Researcher: The target is acyloxyacyl hydrolase from bacteria, possibly just one domain of it. These are the two chains.
Target: MFALTASKTVWRSATLPLSLEIDGMVGMQSGVTKLGEVAIAPALRWSGFAWNDVVRTSVRAAPVGISYTSAVSPLETGPSGNGSRLLNWLFLEVALSRPADPSNEFFMRLHHRCAAYDLLNNYGANGDDFFAVGFRRRF
Starting binder: HPSPAEIWQILEPEFRRLAEEDGIPGLSLSLTLMMPMDDDDDEEEEEEIEEQMREFLEAAEEIFAQ

A model of the two together, with the target as the first chain:
């Protein structure tokens, strides 16, 4: 599935290499199921790594988030056959850039969509795990 | 429907304009390939993932050529 994400930094720590971003995503799931998806999530970014002068490294974590799909994914259907279009959207990401060109990042991400916390009245739904790779340009 | 690279090429100049001309800080644009972590993938799904990876890499090459 390909996805386009726009993000905005909404807060930066004055003293720590920590910031908060809001990610908005649109995507299309393909293959066996052809689903459209939209998502929004707050993401915390940590960039304080000792090796940043060799490879600039950031970790982003989105412990909460909302996704909506155009149909119930067969991959998200539990043993009882239940599923949901509205799921929690979670991710953990490592982003890398060259110190000379910090605006262009390559990242690897683990995504999880699930009924976590039962916050969206989607109990009984199973979740999906995705491995993601991507490119980001920061302006 | 447009390819991911085509959509990127439309949106990236607008985001750059917003950042540089309108002074809006902290914007970013990302293109992501999401791959299911299903161990039951058949040969057809594996070929589809390889094609999507090829498309992703081609889009990245076009973008970096700018």
């Amino acid at each position: 599935m390909f996805a386009l994400t726009a993000s905005k930094t909404v807060w930066r720590s004055a003293t720590l290499p920590l910031s908060l971003e809001i990610d908005g995503m649109v995507g299309m799931q393909s293959g066996v199921t052809k689903l459209g998806e939209v998502a929004i999530a707050p993401a915390l970014r940590w960039s304080g790594f000792a090796w940043n002068d060799v490879v600039r490294t950031s970790v982003r974590a989105a412990p909460v988030g909302i996704s909506y799909t155009s149909a119930v994914s067969p991959l998200e259907t539990g043993p009882s056959g239940n599923g949901s279009r509205l799921l929690n959207w979670l991710f953990l990401e490592v982003a890398l850039s060259r110190p000379a060109d910090p605006s262009n990042e390559f990242f690897m991400r683990l995504h999880h969509r699930c009924a976590a916390y039962d916050l969206l009245n989607n109990y009984g739904a199973n979740g999906d795990d995705f491995f993601a790779v991507g490119f980001r340009r920061r302006f | 429907h447009p390819s991911p690279a085509e959509i990127w090429q439309i949106l990236e100049p607008e985001f750059r304009r917003l950042a540089e001309e309108d002074g809006i800080p902290g914007l970013s644009l990302s293109l992501t390939l999401m791959m299911p972590m299903d161990d039951d993938d058949d040969e057809e799904e594996e070929e589809e993932i390889e094609e999507q990876m090829r498309e992703f890499l081609e889009a990245a090459e076009e973008i970096f050529a700018q």
How does this 66-residue binder sit?

Modeller: It runs its strand, L27 to M37, between two strands of the target, bonding backbone to backbone with each in turn. S28, S30, T32 and M34 pair with the target's first strand, at S7, T5, A3 and M1. L27, L29, L31, L33, M35 and M37 pair with its last strand, from F139 back to D129. The binder's two helices then cover a greasy patch made by the target's F2, L4, F135 and F139. Binder E12 also forms a salt bridge with target R137. The structures are modelled, and every verdict on binding is likewise a computed judgement, drawn from how a structure prediction model rated the interface; nothing here is measured.

Researcher: Take M34L first. M34 is in the strand, its backbone bonded to target M1 and its side chain against M1, H111 and F130. What does leucine do?

Modeller: The variant is expected to bind about as well, so the parent stays as it is. L34 keeps all of those contacts and also reaches target W89. Both side chains are greasy and similar in size, which probably explains the small effect.

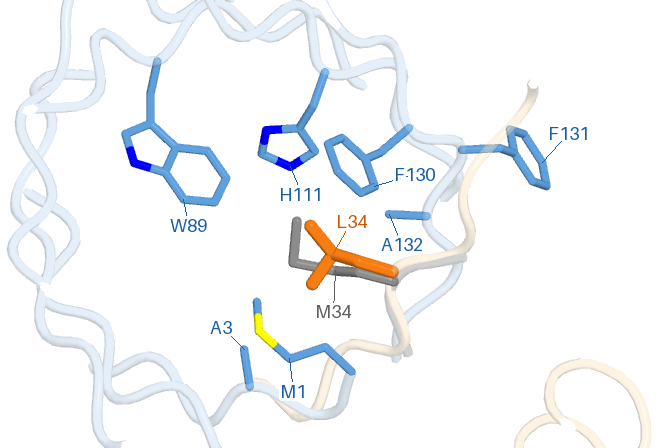
M34L beside target residues M1, W89, H111 and F130, with the old side chain in gray, the new one in orange and the target in blue. Each close-up shows one of several predicted models, with close polar atoms joined by dashes; the discussion ignores those that don't recur across predictions.

Researcher: Next is E45P, at the start of the second helix. Does E45 touch the target at all?

Modeller: Not in any lasting way. The variant is expected to match the parent, which is kept. P45 makes no lasting contact either, so the mutation likely falls outside the part of the binder that matters for binding.

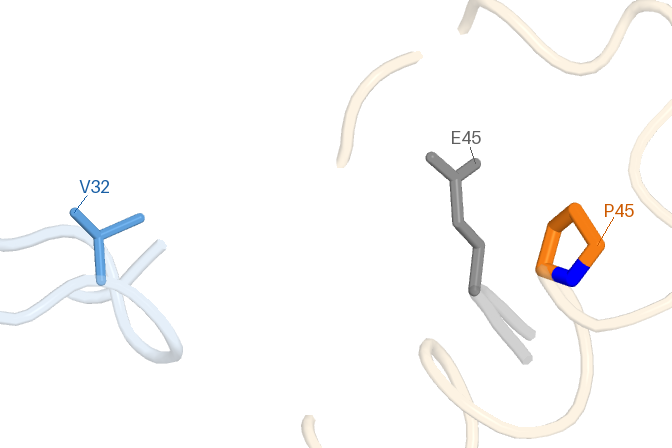
E45P, with target residue V32 drawn.

Researcher: Now two neighbours in the strand change together, L29W and S30Q. L29 offers the target only its backbone bond to R137. S30 bonds by its backbone to T5, lies against F107 and R136, and hydrogen-bonds to R136.

Modeller: This variant is expected to be a weaker binder, and the parent remains. At first glance the contacts look richer: W29 reaches target L4, while Q30 adds T5 and a hydrogen bond to R109. But Q52, E55 and F56 on the second helix all lose their hold on target F2. The larger side chains may disturb how that helix settles, though the pair can't be split into separate effects.

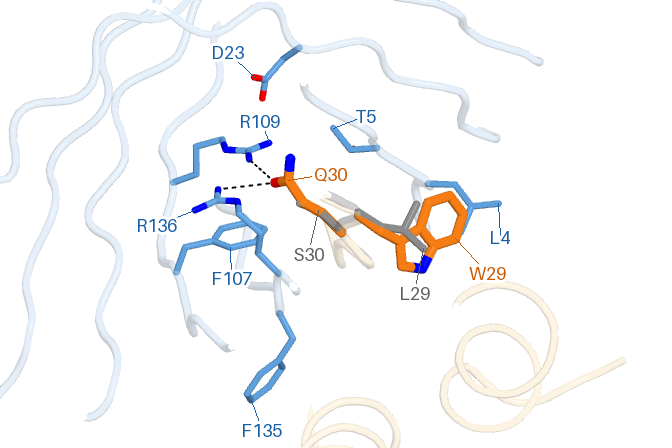
L29W and S30Q near target residues L4, T5, F107, R109 and R136.

Researcher: Try P4A with S28E. P4, on the first helix, sits against target F2. S28 pairs with the backbone of S7 and lies along R136 and R138, so a negative charge there looks logical.

Modeller: Even so, the variant is expected to bind about as well as the parent, which stays. E28 does form salt bridges with target R45, R136 and R138, but it also sits close to the target's own negative E21. A4 no longer touches F2, and I7, W8 and L31 each give up a greasy contact. The gains and losses may simply offset each other.

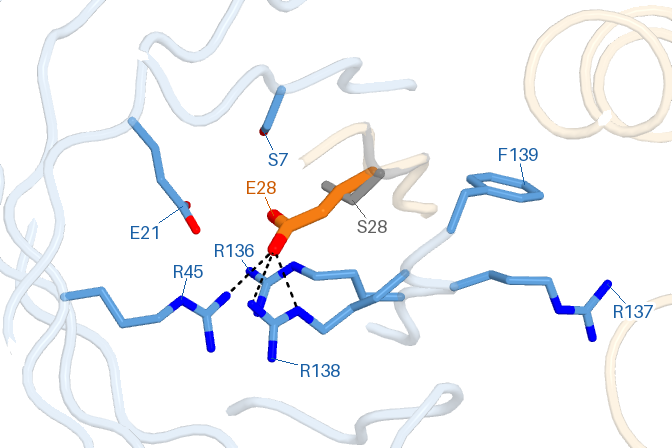
S28E among target residues E21, R45, R136 and R138.

Researcher: What about P4A alone, leaving S28 in place?

Modeller: Again there is no real change in expected binding, and the parent holds. A4 loses target F2, as before. W8 and I63 also let go of F135, and Q52 of F2, while F64 picks up R137. The proline's contact is probably a minor one at the edge of the patch.

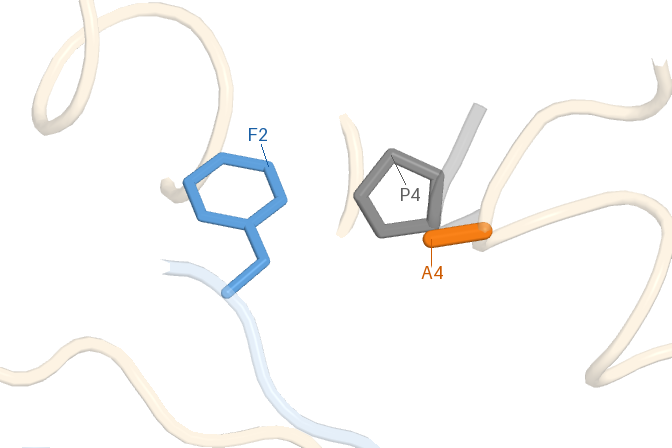
P4A beside target residue F2.

Researcher: Back to position 34 with M34H. The methionine touches target M1, H111 and F130. Can a polar ring take its place?

Modeller: It can, as far as the model sees: the variant is expected to be level with the parent, which is kept. H34 holds the same neighbours, adds A132 and hydrogen-bonds to target H111. That bond may make up for the lost greasy surface.

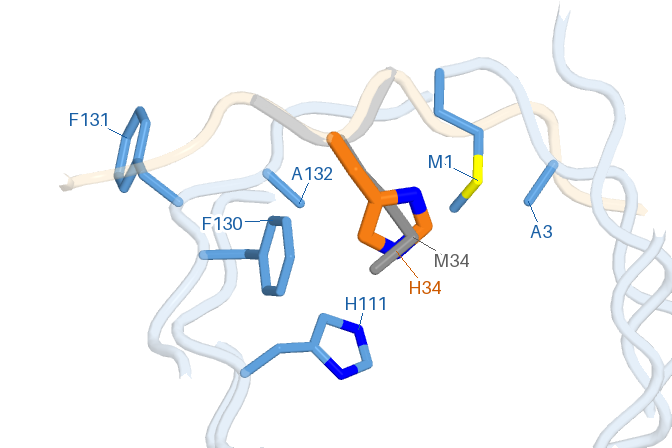
M34H near target residues M1, H111, F130 and A132.

Researcher: Then T32V, mid-strand. T32 pairs with the backbone of target A3 and rests against F107.

Modeller: The variant is expected to perform about the same, so the parent doesn't change. V32 keeps both contacts, and a few side chains elsewhere trade partners. Valine is nearly the same size and shape as threonine, so a small effect is unsurprising.

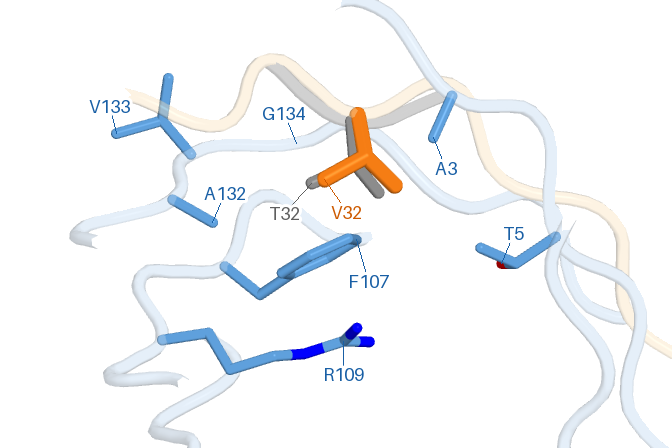
T32V near target residues A3, T5, F107 and R109.

Researcher: The same position again, now T32M, together with A60Y on the second helix. T32 has its A3 and F107 contacts; A60 has no lasting contact with the target.

Modeller: This variant is expected to be a stronger binder, and it becomes the parent. M32 keeps the backbone pairing and spreads over target A3, T5, M25, F107 and R109. Y60 now lies against F135. Both mutations put more greasy surface on the target, which is the likely reason, but they arrive together and neither can claim the gain alone.

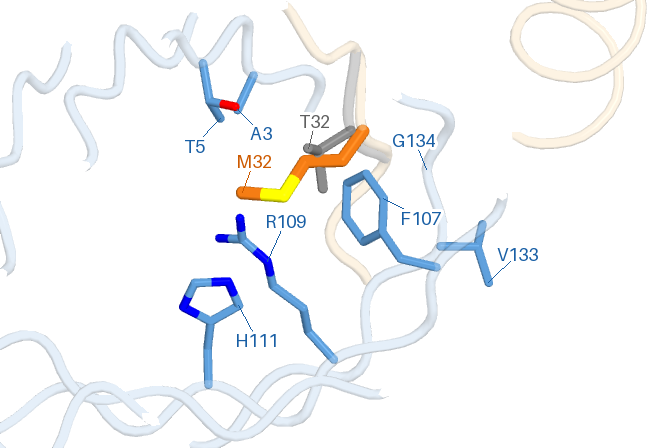
T32M near target residues A3, T5, F107 and R109.

Researcher: On this new parent, consider P4H with F56D. P4 touches target F2. F56, on the second helix, is surrounded by F2, V133, G134 and F135.

Modeller: The variant is expected to be a far weaker binder, and the parent stands. H4 still meets F2, but D56 keeps only F2 of its four neighbours. Q52 also loses its hydrogen bond to the backbone of target M1. A negative charge is a poor match for such a greasy pocket, which may be the cause, although the pair doesn't prove which mutation does the harm.

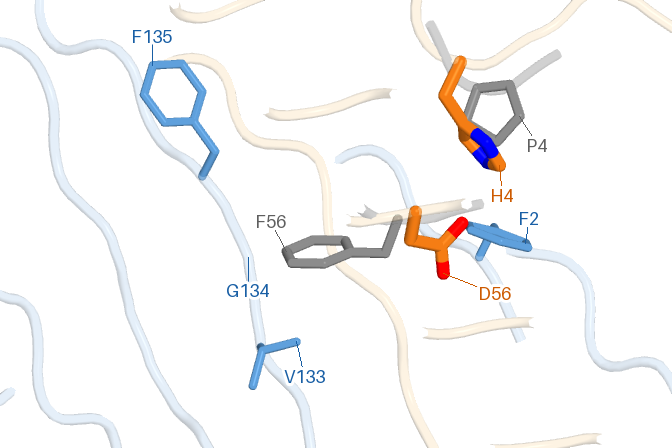
P4H and F56D near target residues F2, V133, G134 and F135.

Researcher: Another pair: P25Y in the loop before the strand, and F64Q near the end of the second helix. P25 has a backbone bond to target K8. F64 sits against N104, F135 and R137.

Modeller: Here a weaker binder is expected, so the parent is retained. The whole binder shifts on the target. Y25 lies against K8 and gains a backbone pairing with F139, but Q64 has only faint contact with F135 and R137, and G26 loses its pairing with T9. Swapping a greasy ring for a polar chain at 64 may contribute, but the shift and the double change blur the cause.

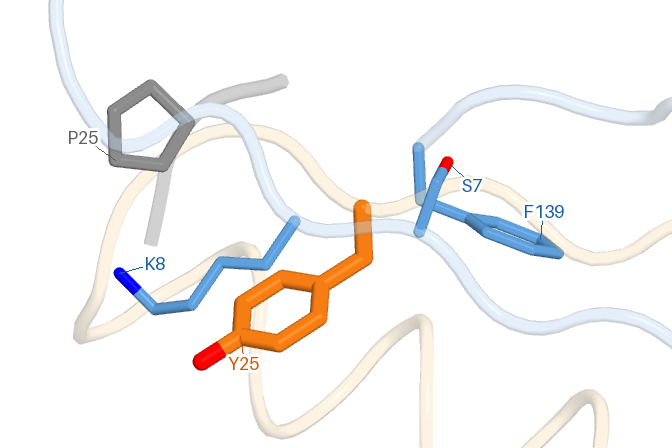
P25Y near target residues S7, K8 and F139, with the old binder laid onto the new pose.

Researcher: W8F, on the first helix. W8 rests against target F135 and R137. Does a smaller aromatic ring do the same job?

Modeller: It does a different one, and the variant is expected to be a stronger binder. It takes over as the parent. F8 gives up F135 and R137 and lies against target L4 instead. The smaller ring probably fits better beneath the helix, since the count of neighbours alone wouldn't predict a gain.

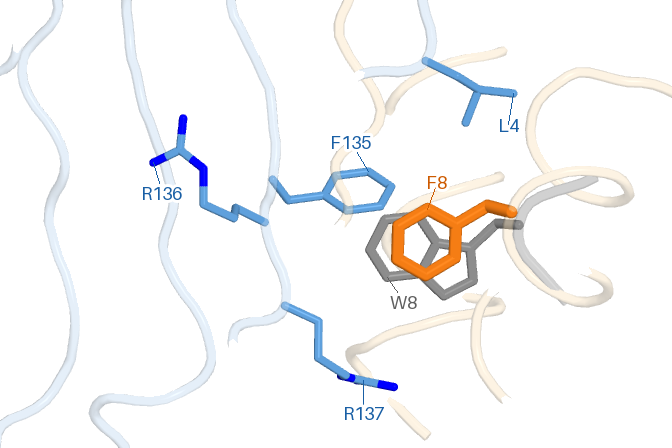
W8F near target residues L4, F135 and R137.

Researcher: With F8 now in the parent, look at I63M on the second helix. I63 touches target F135.

Modeller: The variant is expected to be a weaker binder, and the parent stays. M63 still touches F135, while its neighbour F64 loses R137. That is a small difference, and the contacts don't really explain the drop.

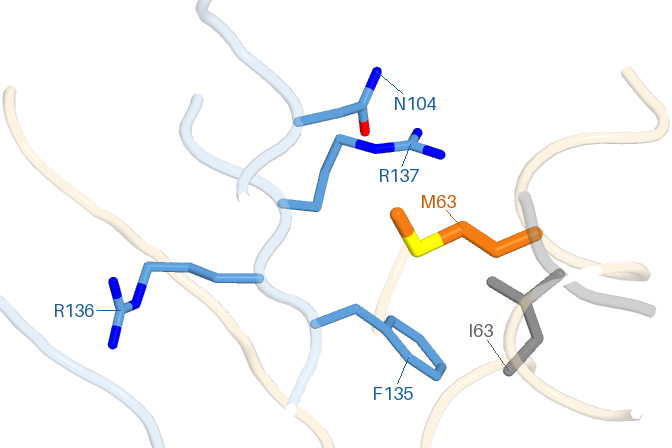
I63M near target residues F135, R136 and R137.

Researcher: F56Y adds just one hydroxyl group. F56 contacts target F2, V133, G134 and F135. Is there room for a polar atom?

Modeller: Apparently not: this is expected to be a far weaker binder, and the parent is unchanged. What makes it instructive is that Y56 keeps all four contacts and even gains hydrogen bonds to the backbone of G134 and F135. On contacts alone it looks improved. One possible reason is the cost of burying a polar group in greasy surroundings, but the contacts themselves don't show it.

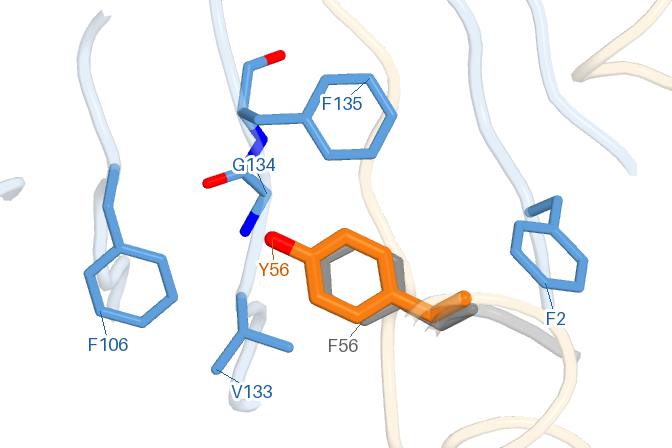
F56Y near target residues F2, V133, G134 and F135.

Researcher: Now F64M. F64 lies against target N104, F135 and R137.

Modeller: A stronger binder is expected, and this variant becomes the parent. M64 keeps all three neighbours and adds R136. Nearby, I63 gains a backbone bond to R137, and L31 now touches F2. A long, flexible, greasy chain may suit this mix of an aromatic ring and arginines better than a rigid ring does.

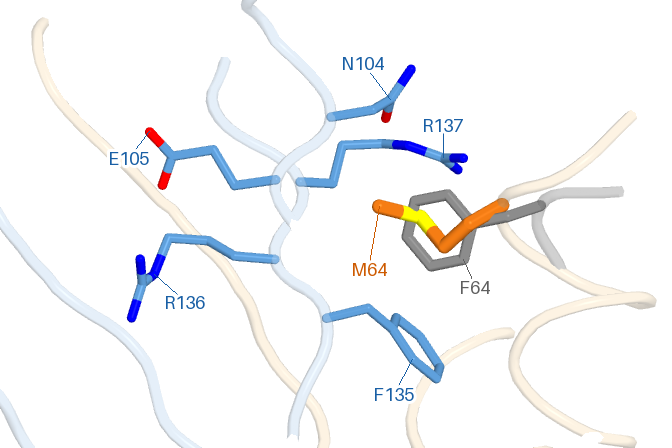
F64M near target residues N104, F135, R136 and R137.

Researcher: With M64 in the parent, change I7M and M34F together. I7, on the first helix, touches target L4. M34 now touches M1, W89, H111 and F130.

Modeller: The pair is expected to be a far weaker binder, so the parent holds. F34 actually gains neighbours, namely A3, M25 and A132. M7, however, has almost no grip on L4, and on the second helix F56 loses F106 and A59 loses F135. The bulky ring at 34 may crowd its surroundings, or the weakened contact at 7 may matter more; the pair leaves that open.

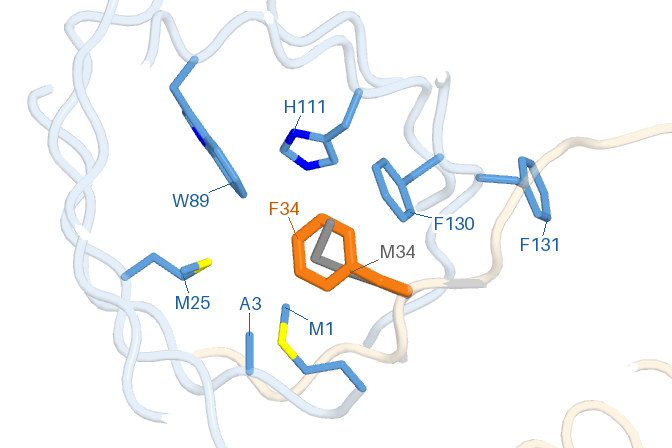
M34F near target residues M1, M25, W89, H111 and F130.

Researcher: G26Q, in the loop leading into the strand. G26 has only a backbone pairing with target T9.

Modeller: The variant is expected to be a weaker binder, and the parent remains. Q26 keeps that pairing and adds several contacts: a backbone pairing with F139, the side of T9 and a hydrogen bond to target R12. Glycine is the most flexible residue, so the loop may pay more for a side chain here than the new contacts return.

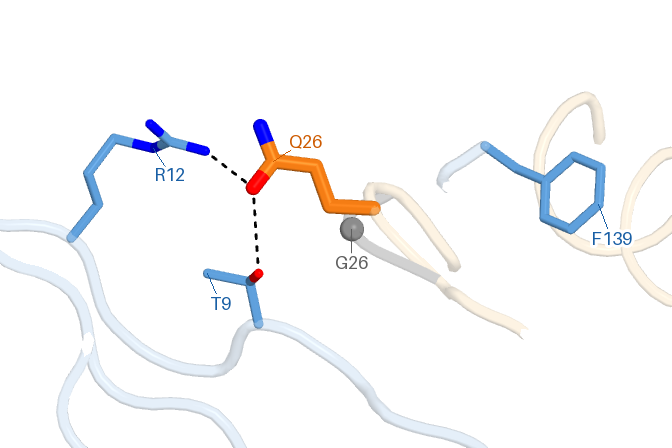
G26Q near target residues T9, R12 and F139.

Researcher: Next come R16F and M37W. R16, on the first helix, touches target F139 but sits near the like-charged R137. M37, where the strand ends, pairs with D129 and touches L110, F130 and F131 as well.

Modeller: Removing that charge clash sounds appealing, yet the variant is expected to be a far weaker binder, and the parent is kept. F16 still meets F139, and W37 keeps every contact M37 had. The losses are elsewhere: L31 from F2, F56 from F106 and A59 from F135. The added bulk may be unsettling the fit, but the contacts don't say which mutation is responsible.

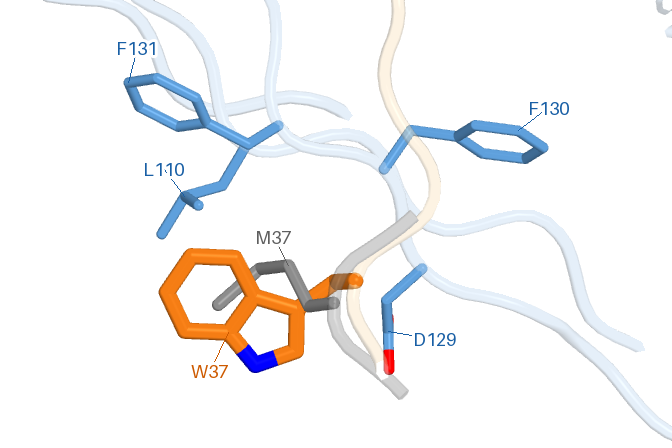
M37W near target residues L110, D129, F130 and F131.

Researcher: L27Q, at the head of the strand. L27 pairs with the backbone of target F139, and its side chain lies along K8.

Modeller: This is expected to be a far weaker binder; the parent stays. Q27 keeps both contacts, but I24 leaves K8, while A59 and M64 both lose F135. Replacing a greasy side chain with a polar one probably weakens the packing around it.

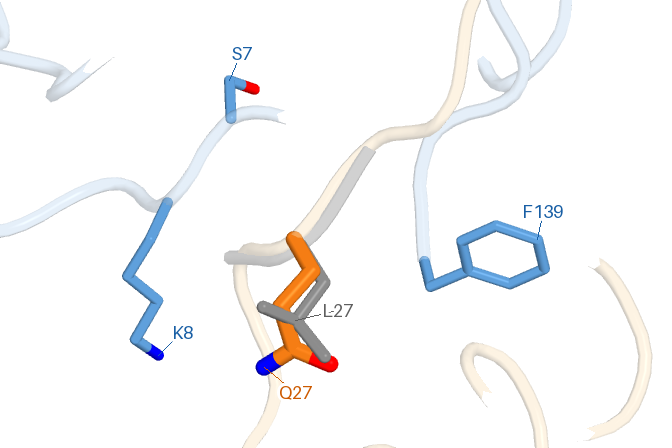
L27Q near target residues S7, K8 and F139.

Researcher: And F56M? Phenylalanine there touches target F2, F106, V133, G134 and F135. Methionine is at least greasy.

Modeller: It is still expected to be a far weaker binder, and the parent is not replaced. M56 holds only F2 and F135, and M64 loses F135 too. A slim chain probably can't fill the space that the flat ring occupies.

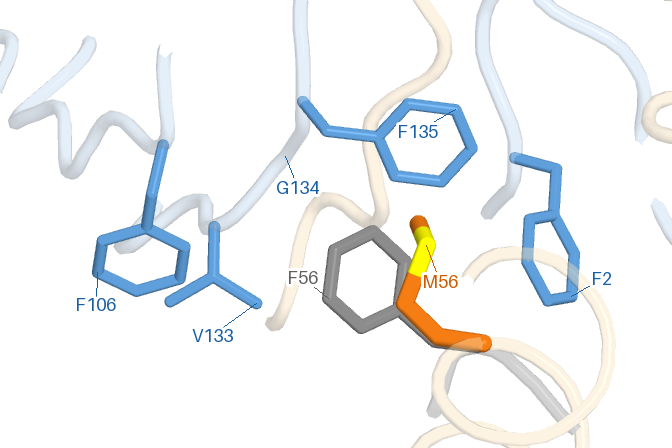
F56M near target residues F2, F106, V133, G134 and F135.

Researcher: So which design comes out on top?

Modeller: The current parent does, carrying T32M, A60Y, W8F and F64M. It is expected to be a far stronger binder than the starting design, and its modelled interface is a confident one.
Best design: HPSPAEIFQILEPEFRRLAEEDGIPGLSLSLMLMMPMDDDDDEEEEEEIEEQMREFLEAYEEIMAQ

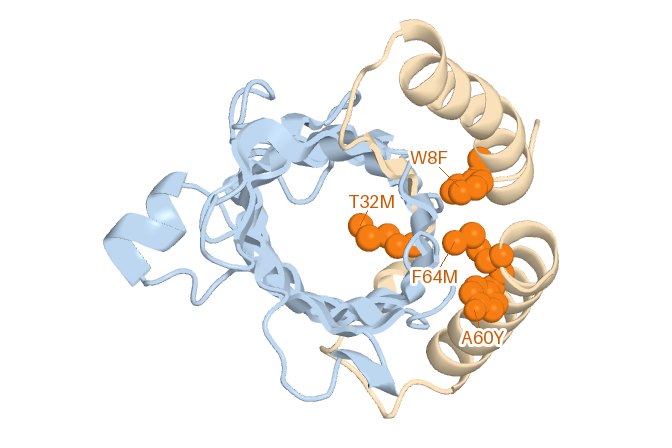
The whole complex, with the target in pale blue, the binder in pale orange and the side chains that differ from the start as orange spheres.

Researcher: What does this target want from a binder, then?

Modeller: The predictions favor a strand that bonds to both target strands, backed by helices that bury the greasy patch around F2, L4 and F135. Binder position 56 is the most demanding. It wants phenylalanine: tyrosine and methionine are each predicted to be far worse, and aspartate falls just as far, though alongside P4H. Position 27 wants a greasy residue such as leucine rather than glutamine.

Position 8 favors phenylalanine over tryptophan, and position 64 favors methionine over phenylalanine. Glutamine at 64 does poorly, but only in a pair that also shifts the binder. Position 63 prefers isoleucine to methionine, for reasons the contacts leave unclear, and position 26 is best left as glycine rather than glutamine.

At 32, threonine and valine look equal, while methionine comes with a gain it shares with tyrosine at 60. Position 34 accepts methionine, leucine or histidine; phenylalanine fails there, but only together with I7M. Position 4 tolerates alanine, and glutamate at 28 brings no visible benefit despite its salt bridges, at least alongside that alanine.

What to avoid is polar groups against the greasy patch, and extra bulk where the fit is already close. The doubled changes at 29 with 30 and at 16 with 37 hint at the second point without proving it. Above all, don't simply count contacts: Y56 and Q26 both gain hydrogen bonds, and both are still predicted to bind less well.